Redesigning a minibinder against ComFB

The target was competence protein ComFB from Eubacteriales.

Target sequence: MIMLNMFIKSMQLDEEKRIVVVIQDAIAEYFLKDESKKMLKDMAQKSLGDAFIKLEVAKTSFRVTVTEGTEEESMKTIEAEIMKAIEMAMSFMSQMNPDKQ

Starting minibinder: NDDDEQEDANGILRFPLILKNGKTRTKRVPKENVDSMLFALHGIFLLTQGLSQEKKDELDKAFKAAMTGKYRAIKEFLQLAIKFSN

A model of the two together, with the target as the first chain:
Amino acid sequence: MIMLNMFIKSMQLDEEKRIVVVIQDAIAEYFLKDESKKMLKDMAQKSLGDAFIKLEVAKTSFRVTVTEGTEEESMKTIEAEIMKAIEMAMSFMSQMNPDKQ
Amino acid sequence: NDDDEQEDANGILRFPLILKNGKTRTKRVPKENVDSMLFALHGIFLLTQGLSQEKKDELDKAFKAAMTGKYRAIKEFLQLAIKFSN
Repeated sequence: MIMLNMFIKSMQLDEEKRIVVVIQDAIAEYFLKDESKKMLKDMAQKSLGDAFIKLEVAKTSFRVTVTEGTEEESMKTIEAEIMKAIEMAMSFMSQMNPDKQ
Repeated sequence: NDDDEQEDANGILRFPLILKNGKTRTKRVPKENVDSMLFALHGIFLLTQGLSQEKKDELDKAFKAAMTGKYRAIKEFLQLAIKFSN
């Protein structure tokens, strides 16, 4: 949970029921550029499956439109996928220093 | 046995990597999880490793190459992350 807040400032529904994920500024510069938009879309589509409709990328945030009625479940899925990715990255870093184990 | 294998069997990629102590360790990553792991690893290094701007730019260039999905580019990114850790 603490590591999640290092990456994202907030995740909430907007007035149009889009899932808005606000990214920490230091990361947004690298993650929300044009070259990364297709990868983010592909990751969102893979994670959300049939619920996924559209991804929109702004300077420090992205918005995900999902099938009506799946918004809360989709938010939980996105959170879980981010946490899973962080855990895998931490596991990789742990393996880089075998003497600390 | 350089990974001419396993890339497509069971969906797990194997990356033989050289650690900072000189030893080799193979990292196994489910293919379906590779992209998200690379994103998270990149972000953790930007936030926590105290990298100079030159190293951040070098890591970002390697990250963009790894985003093509090519095995060697991904391996080079992971190897660079090991080099820059600490």

All structures and binding effects described here, however plausible, were computed rather than measured.

1. The first mutant carried K27F, on the binder's second strand, where lysine lay against the target's Phe92. Predicted affinity increased, making this the best design so far. The phenylalanine kept that contact and also reached the target's Gln95, probably because a ring covers this surface better than a flexible, charged chain.

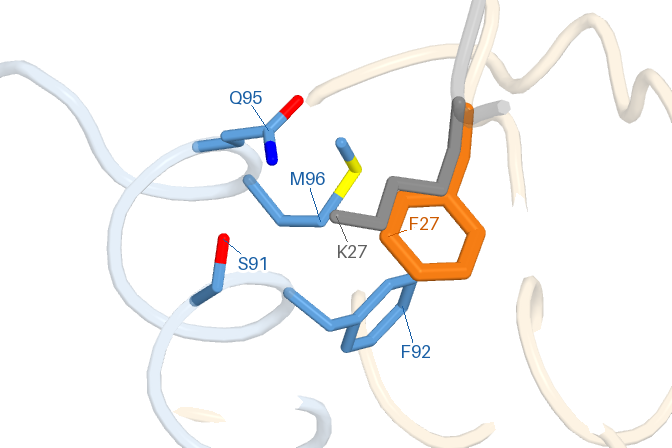
K27F beside target Phe92, Gln95 and Met96, with the old side chain gray, the new one orange and target residues blue. Throughout, dashed lines are the polar contacts of just the one model drawn; the discussion ignores those that don't recur across predictions.

2. Next came R25Y, E32Q, M37I and F45R. The original residues hydrogen-bonded to target Gln95 and Lys46 and touched Met88, Ala89 and Met93. The modelled interaction got much weaker, and the swaps were dropped. Binder Ile37 no longer reached target Ala89, while Arg45 put a charge against the target's oily Met93; either could have contributed.

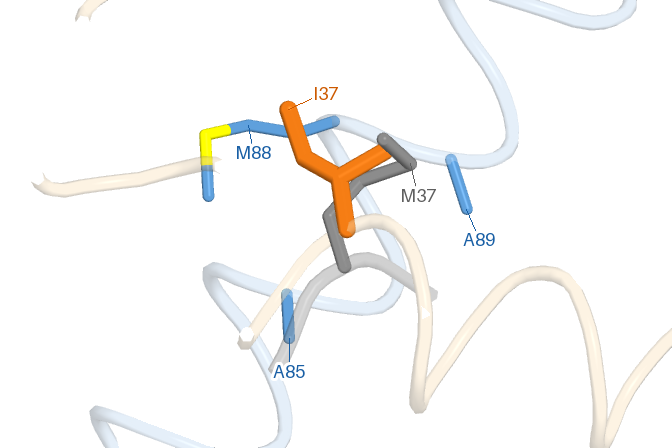
M37I near target Ala85, Met88 and Ala89.

3. N33D changed a residue in the binder's first helix that rested on target Met88. Predicted affinity held steady, so asparagine stayed. The aspartate added a salt bridge to target Lys84, perhaps worth little more than the interactions with water it displaced.

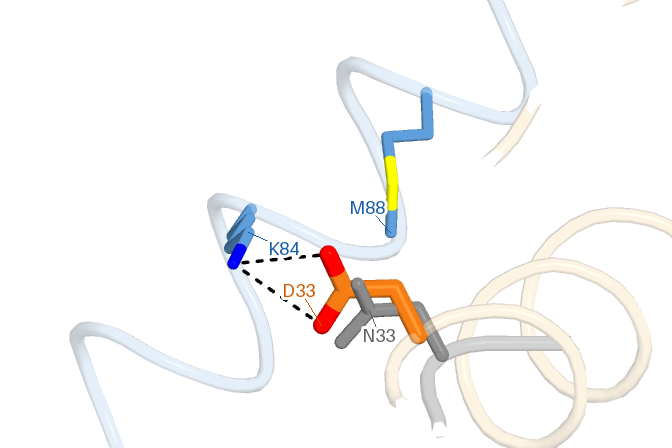
N33D with target Lys84 and Met88.

4. F39M replaced a first-helix ring nestled among the target's Phe31, Met39, Leu40 and Met43. By the model, binding was about as likely as before, and the swap was left out. Methionine reached the same partners, suggesting that hydrophobic bulk mattered more here than aromaticity.

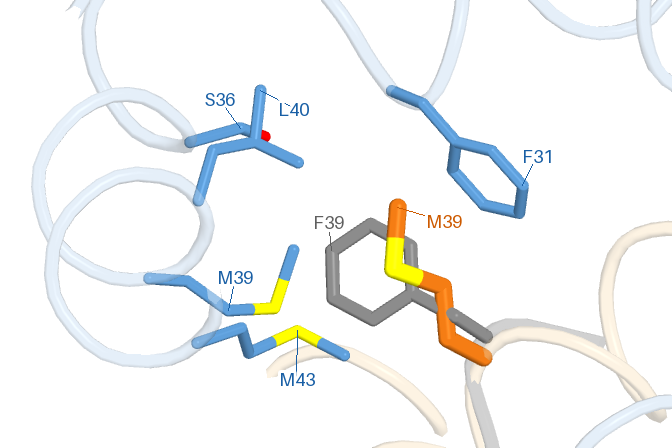
F39M among target Phe31, Met39, Leu40 and Met43.

5. This mutant combined L41F, L47M, K64Y and N86S. The leucines occupied target patches around Phe92 and Phe7, the lysine paired with target Glu35, and the asparagine's backbone bonded to target Asn97 and Lys100. The modelled interaction hardly changed, and none was kept. Both leucine replacements preserved their contacts. Binder Tyr64 hydrogen-bonded to target Ser36 and the Tyr30 backbone, possibly offsetting the bonds that were lost.

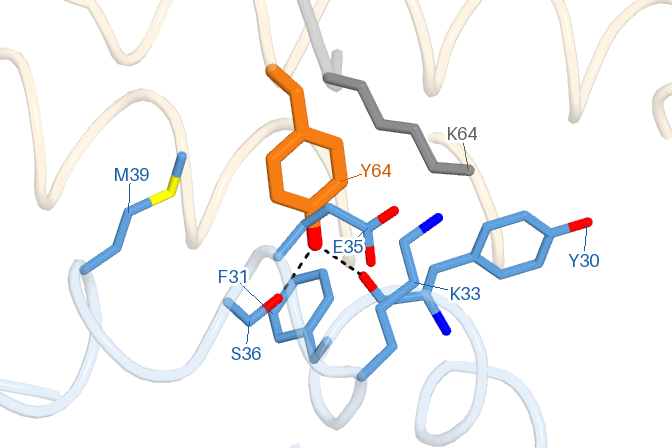
K64Y near target Tyr30, Lys33, Glu35 and Ser36.

6. K64F altered the same second-helix lysine, which formed a salt bridge with target Glu35 but also sat near the target's positive Lys33. The swap was predicted to stabilize the complex and was carried forward. The ring spread across target Lys33, Glu35, Ser36 and Met39, while binder Asp35 gained a salt bridge to target Lys46. Broader packing and relief from repulsion may both have helped.

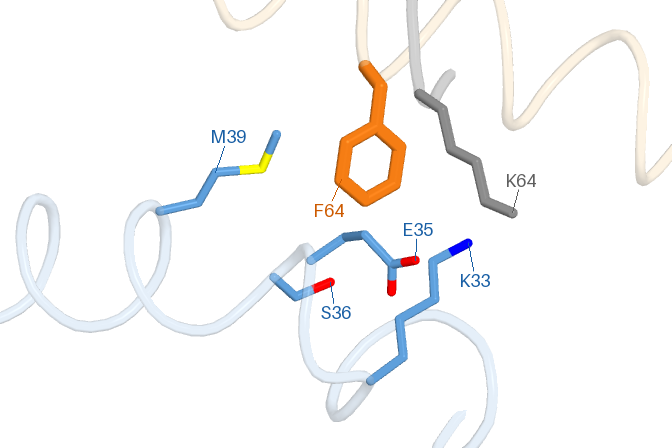
K64F against target Lys33, Glu35, Ser36 and Met39.

7. H42E replaced a first-helix histidine that only grazed target Tyr30 and Phe31. With predicted affinity essentially unchanged, histidine remained. Glutamate engaged those rings just as little, which probably explains the indifference.

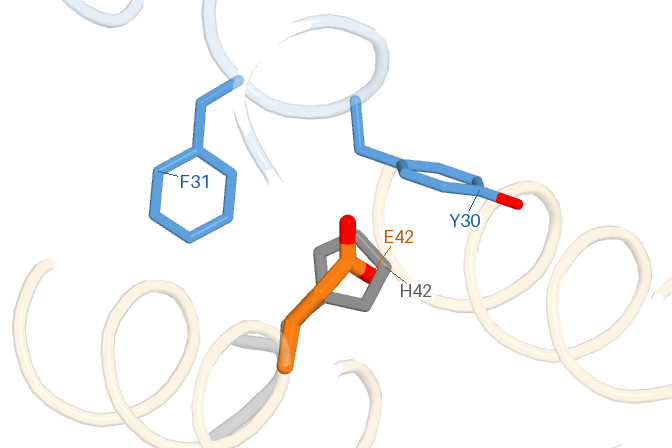
H42E beside target Tyr30 and Phe31.

8. F27Y, I44L, F64I and I82V arrived together. Binder Phe27 and Ile82 had shared target Phe92 and Met96, Ile44 had touched target Phe7, Met90 and Met93, and Phe64 had covered the target's Glu35 patch. The mutant was about equally likely to bind, by the model, and was set aside. Tyrosine and valine kept their partners, leucine shifted toward target Ala89, and binder Ile64 made little contact. New packing elsewhere on target Met96 and Met39 may have compensated.

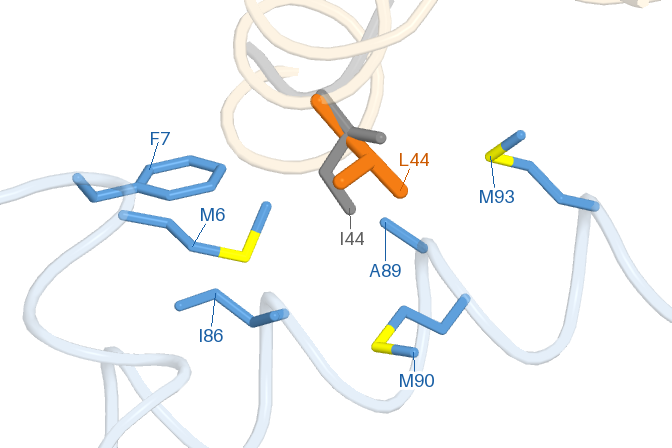
I44L among target Phe7, Ala89, Met90 and Met93.

9. F63L shrank a second-helix residue that leaned on target Met39. The predicted stability of the complex stayed level, and the swap was not adopted. Leucine made no lasting contact with the target, so this contact seemed dispensable.

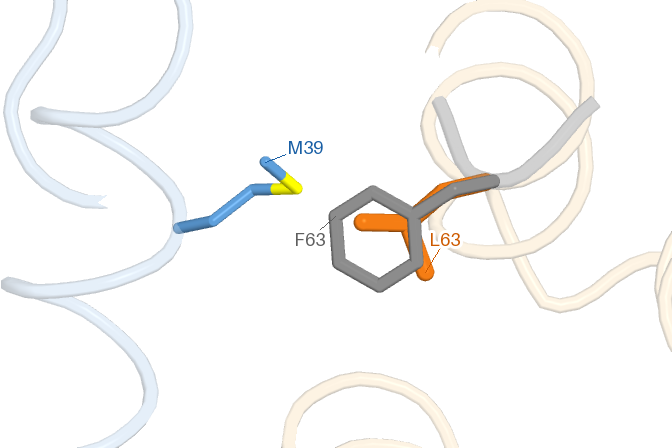
F63L near target Met39.

10. The next swaps were V29T, A40E, L47D and I82S. On the target, the valine had brushed Met88, the alanine had fitted against Phe7, Ala85 and Ile86, the leucine against Met6, Phe7 and Ile27, and the isoleucine against Phe92 and Met96. Predicted affinity decreased sharply, and all were discarded. Binder Glu40 sat among hydrophobic residues, Asp47 retained only target Ile27, and Ser82 lost target Phe92. Burying acids was a likely cost, though no swap was tested alone.

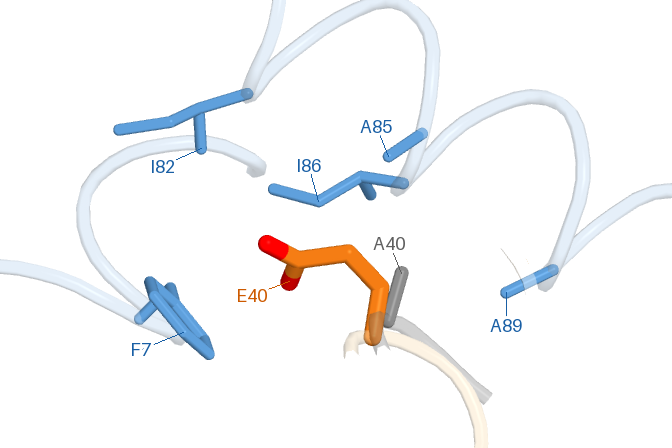
A40E among target Phe7, Ala85 and Ile86.

11. P30A, F39V, F45W and F64R replaced a proline that skimmed target Met88 and rings that met the target around Leu40, Met93 and Glu35, respectively. The modelled interaction was about as strong as in the best design so far, which stood. Valine lost target Leu40, and tryptophan lost target Met96. Arginine brought a positive charge back near target Lys33, but its hydrogen bonds to target Ser36 and the Tyr30 backbone may have made up for that.

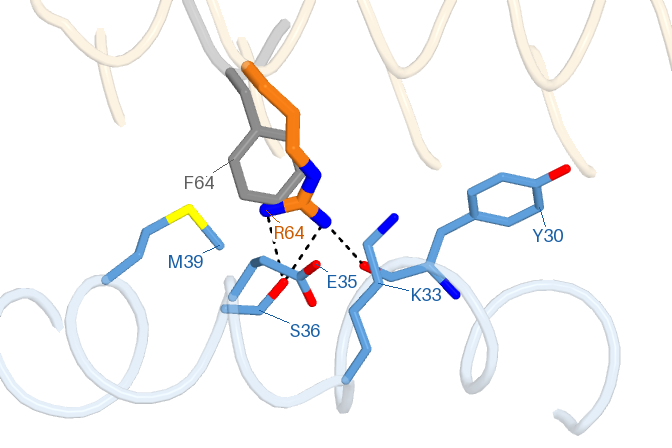
F64R with target Tyr30, Lys33 and Ser36.

12. L19P put proline into the first strand, where leucine touched target Met96. Predicted affinity barely moved, and leucine was retained. Proline preserved the contact, although binder Phe45 and Ser85 lost theirs with the same methionine. Proline often disrupts strands, and the contacts did not explain its tolerance here.

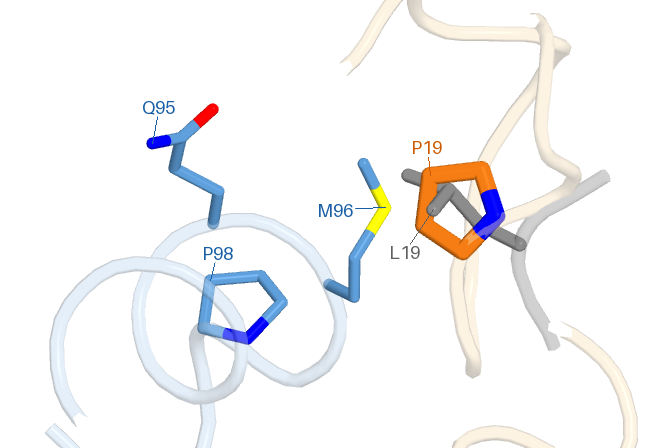
L19P near target Gln95, Met96 and Pro98.

13. N33D, S36K, M37F and H42F all fell in the first helix. The asparagine and methionine had touched target Met88, the latter also Ala89, while the serine and histidine scarcely reached the target. By the model, this mutant was more likely to bind, and it became the best design so far. Binder Asp33 and Lys36 formed salt bridges to target Lys84 and Glu81, respectively; Phe37 added target Phe92, and Phe42 settled on target Tyr30. Since N33D alone had been neutral, the gain probably involved the other swaps.

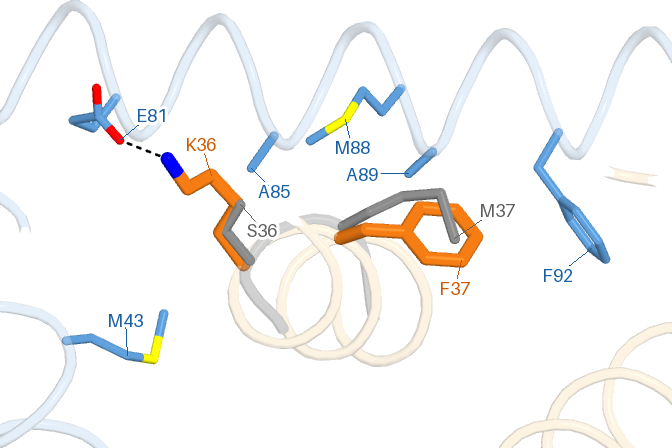
M37F and S36K with target Glu81, Ala85, Met88, Ala89 and Phe92.

14. F27L, F37W, L41D and L46F followed. The first three positions surrounded target Phe92, and the last touched target Ile27 and Tyr30. The set was predicted to destabilize the complex severely and was rejected. Binder Leu27 lost target Met96, Asp41 lost target Met93, and Phe46 lost target Ile27, although Trp37 hydrogen-bonded to the target's Met88 backbone. A charge against target Ala89 and Phe92 was a plausible cause, but it was not isolated.

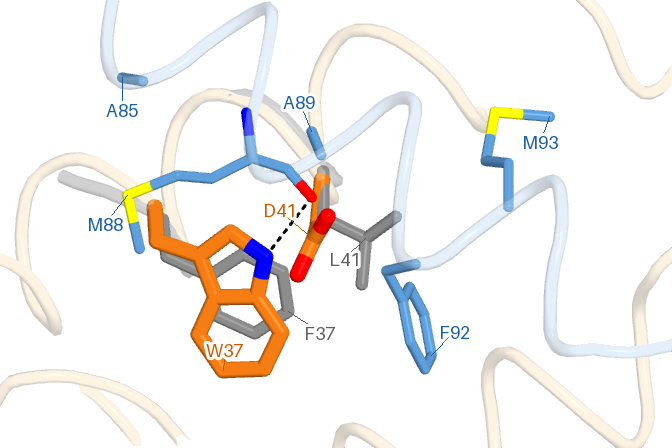
F37W and L41D beside target Met88, Ala89, Phe92 and Met93.

15. D33G removed the side chain that paired with target Lys84 and touched Met88. Little happened to predicted affinity, so aspartate stayed. Glycine lost both contacts, while binder Pro30 picked up target Met88, again suggesting that this salt bridge was optional.

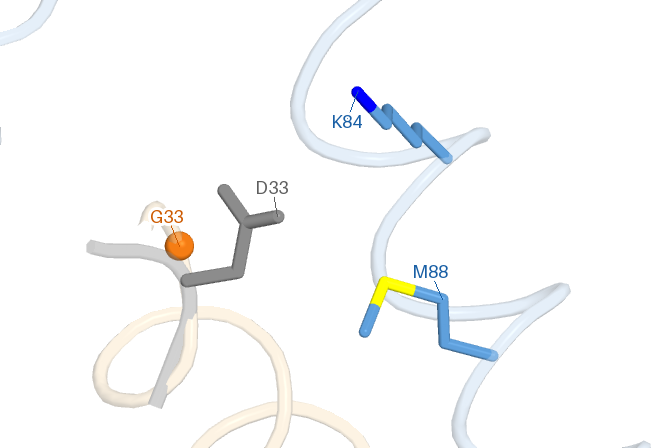
D33G near target Lys84 and Met88.

16. In R25G, E32L, D60L and F64V, the outgoing arginine touched target Met96, the glutamate's backbone bonded to target Lys46, the aspartate paired with target Lys33, and the ring covered the target's Glu35 patch. The modelled interaction got weaker, and the mutant was abandoned. The backbone bond survived, but the salt bridge vanished, and binder Gly25 and Val64 fell out of contact. Those losses probably added up.

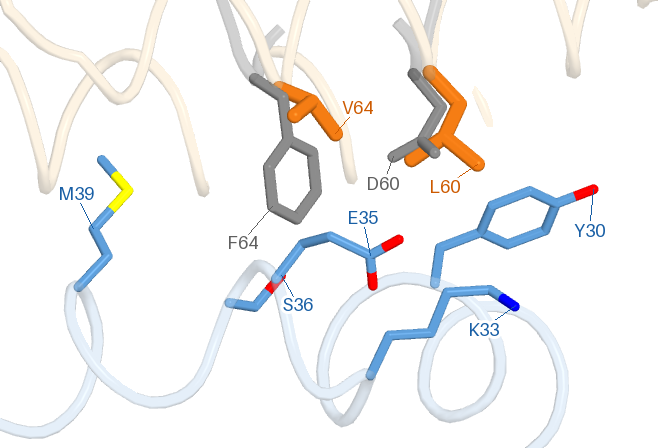
F64V and D60L near target Tyr30, Lys33, Glu35 and Ser36.

17. K36S and F42H, both reversions, came with Q49F and F64N. The lysine had paired with target Glu81, the rings had rested on target Tyr30 and the Glu35 patch, and the loop glutamine had grazed target Met93. Predicted affinity decreased, so nothing was kept. Serine lost the salt bridge, and asparagine traded broad packing for a hydrogen bond to target Lys33. Binder Phe49's new packing on target Met93 was apparently insufficient compensation.

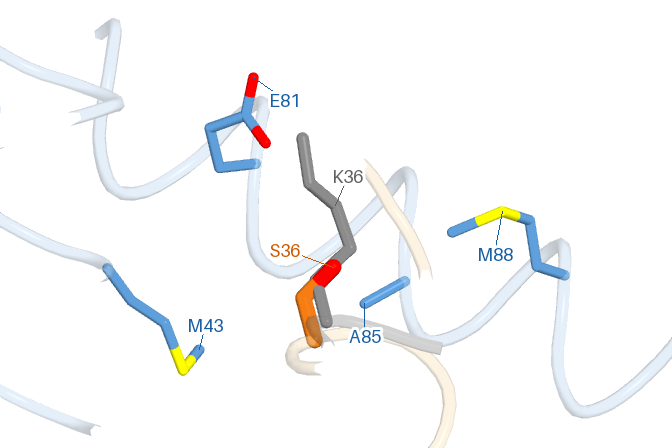
K36S with target Met43, Glu81, Ala85 and Met88.

18. F39M returned in the updated binder, whose ring again touched target Phe31, Met39, Leu40 and Met43. It was predicted neither to stabilize nor to destabilize the complex appreciably, and phenylalanine stayed. Methionine kept all but target Met39, consistent with an accommodating hydrophobic patch.

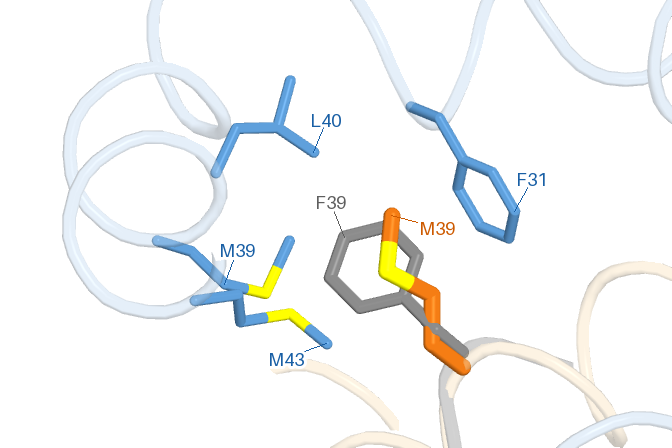
F39M beside target Phe31, Met39, Leu40 and Met43.

19. F45Y added a hydroxyl to a first-helix ring lying on target Met93. The modelled interaction remained much the same, and the swap was passed over. Tyrosine held that contact, and its hydroxyl apparently found no partner on the target.

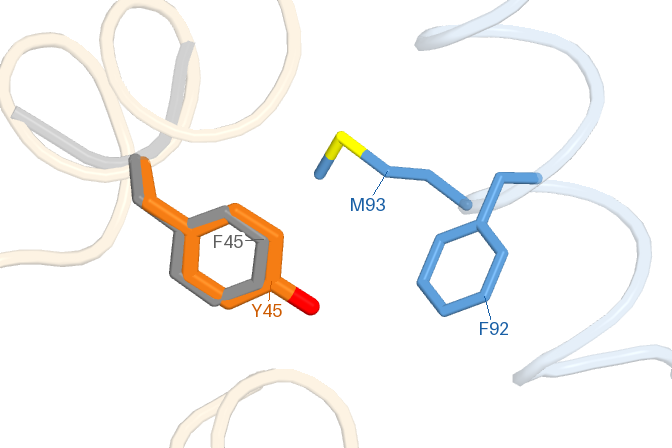
F45Y near target Phe92 and Met93.

The best design overall was mutant 13, carrying K27F, N33D, S36K, M37F, H42F and K64F. By the model, it was far more likely to bind than the starting design, and its interface was predicted with confidence.

Final sequence: NDDDEQEDANGILRFPLILKNGKTRTFRVPKEDVDKFLFALFGIFLLTQGLSQEKKDELDKAFFAAMTGKYRAIKEFLQLAIKFSN

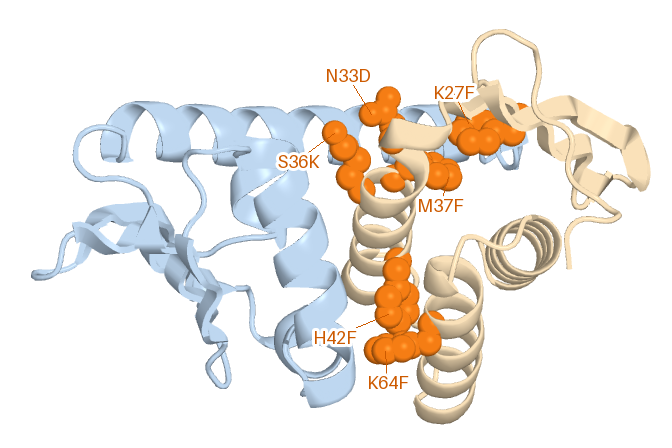
The final complex, with the target pale blue, the binder pale orange and side chains changed from the start as orange spheres.

The predictions favored a hydrophobic face on the binder's first helix. Phe37, Leu41 and Phe45 covered the target from Met88 to Met93; Ala40, Ile44 and Leu47 gathered around target Phe7; and Phe42 and Leu46 met target Tyr30. Binder position 39 accepted phenylalanine or methionine, and 45 phenylalanine or tyrosine. The clearest individual gains came from phenylalanine at binder position 27, beside target Phe92, and at 64, across target Lys33 and Glu35, although isoleucine and arginine were tolerated at 64 alongside other swaps.

Charges fitted best where the target offered an opposite one, as with binder Lys36 and target Glu81, though a salt bridge did not guarantee a predicted gain. Each of the largest predicted losses included a charge placed on the hydrophobic face, at binder position 40, 41, 45 or 47, and both milder losses included a small residue at 64. These always came with other swaps, but the predictions favored avoiding both patterns.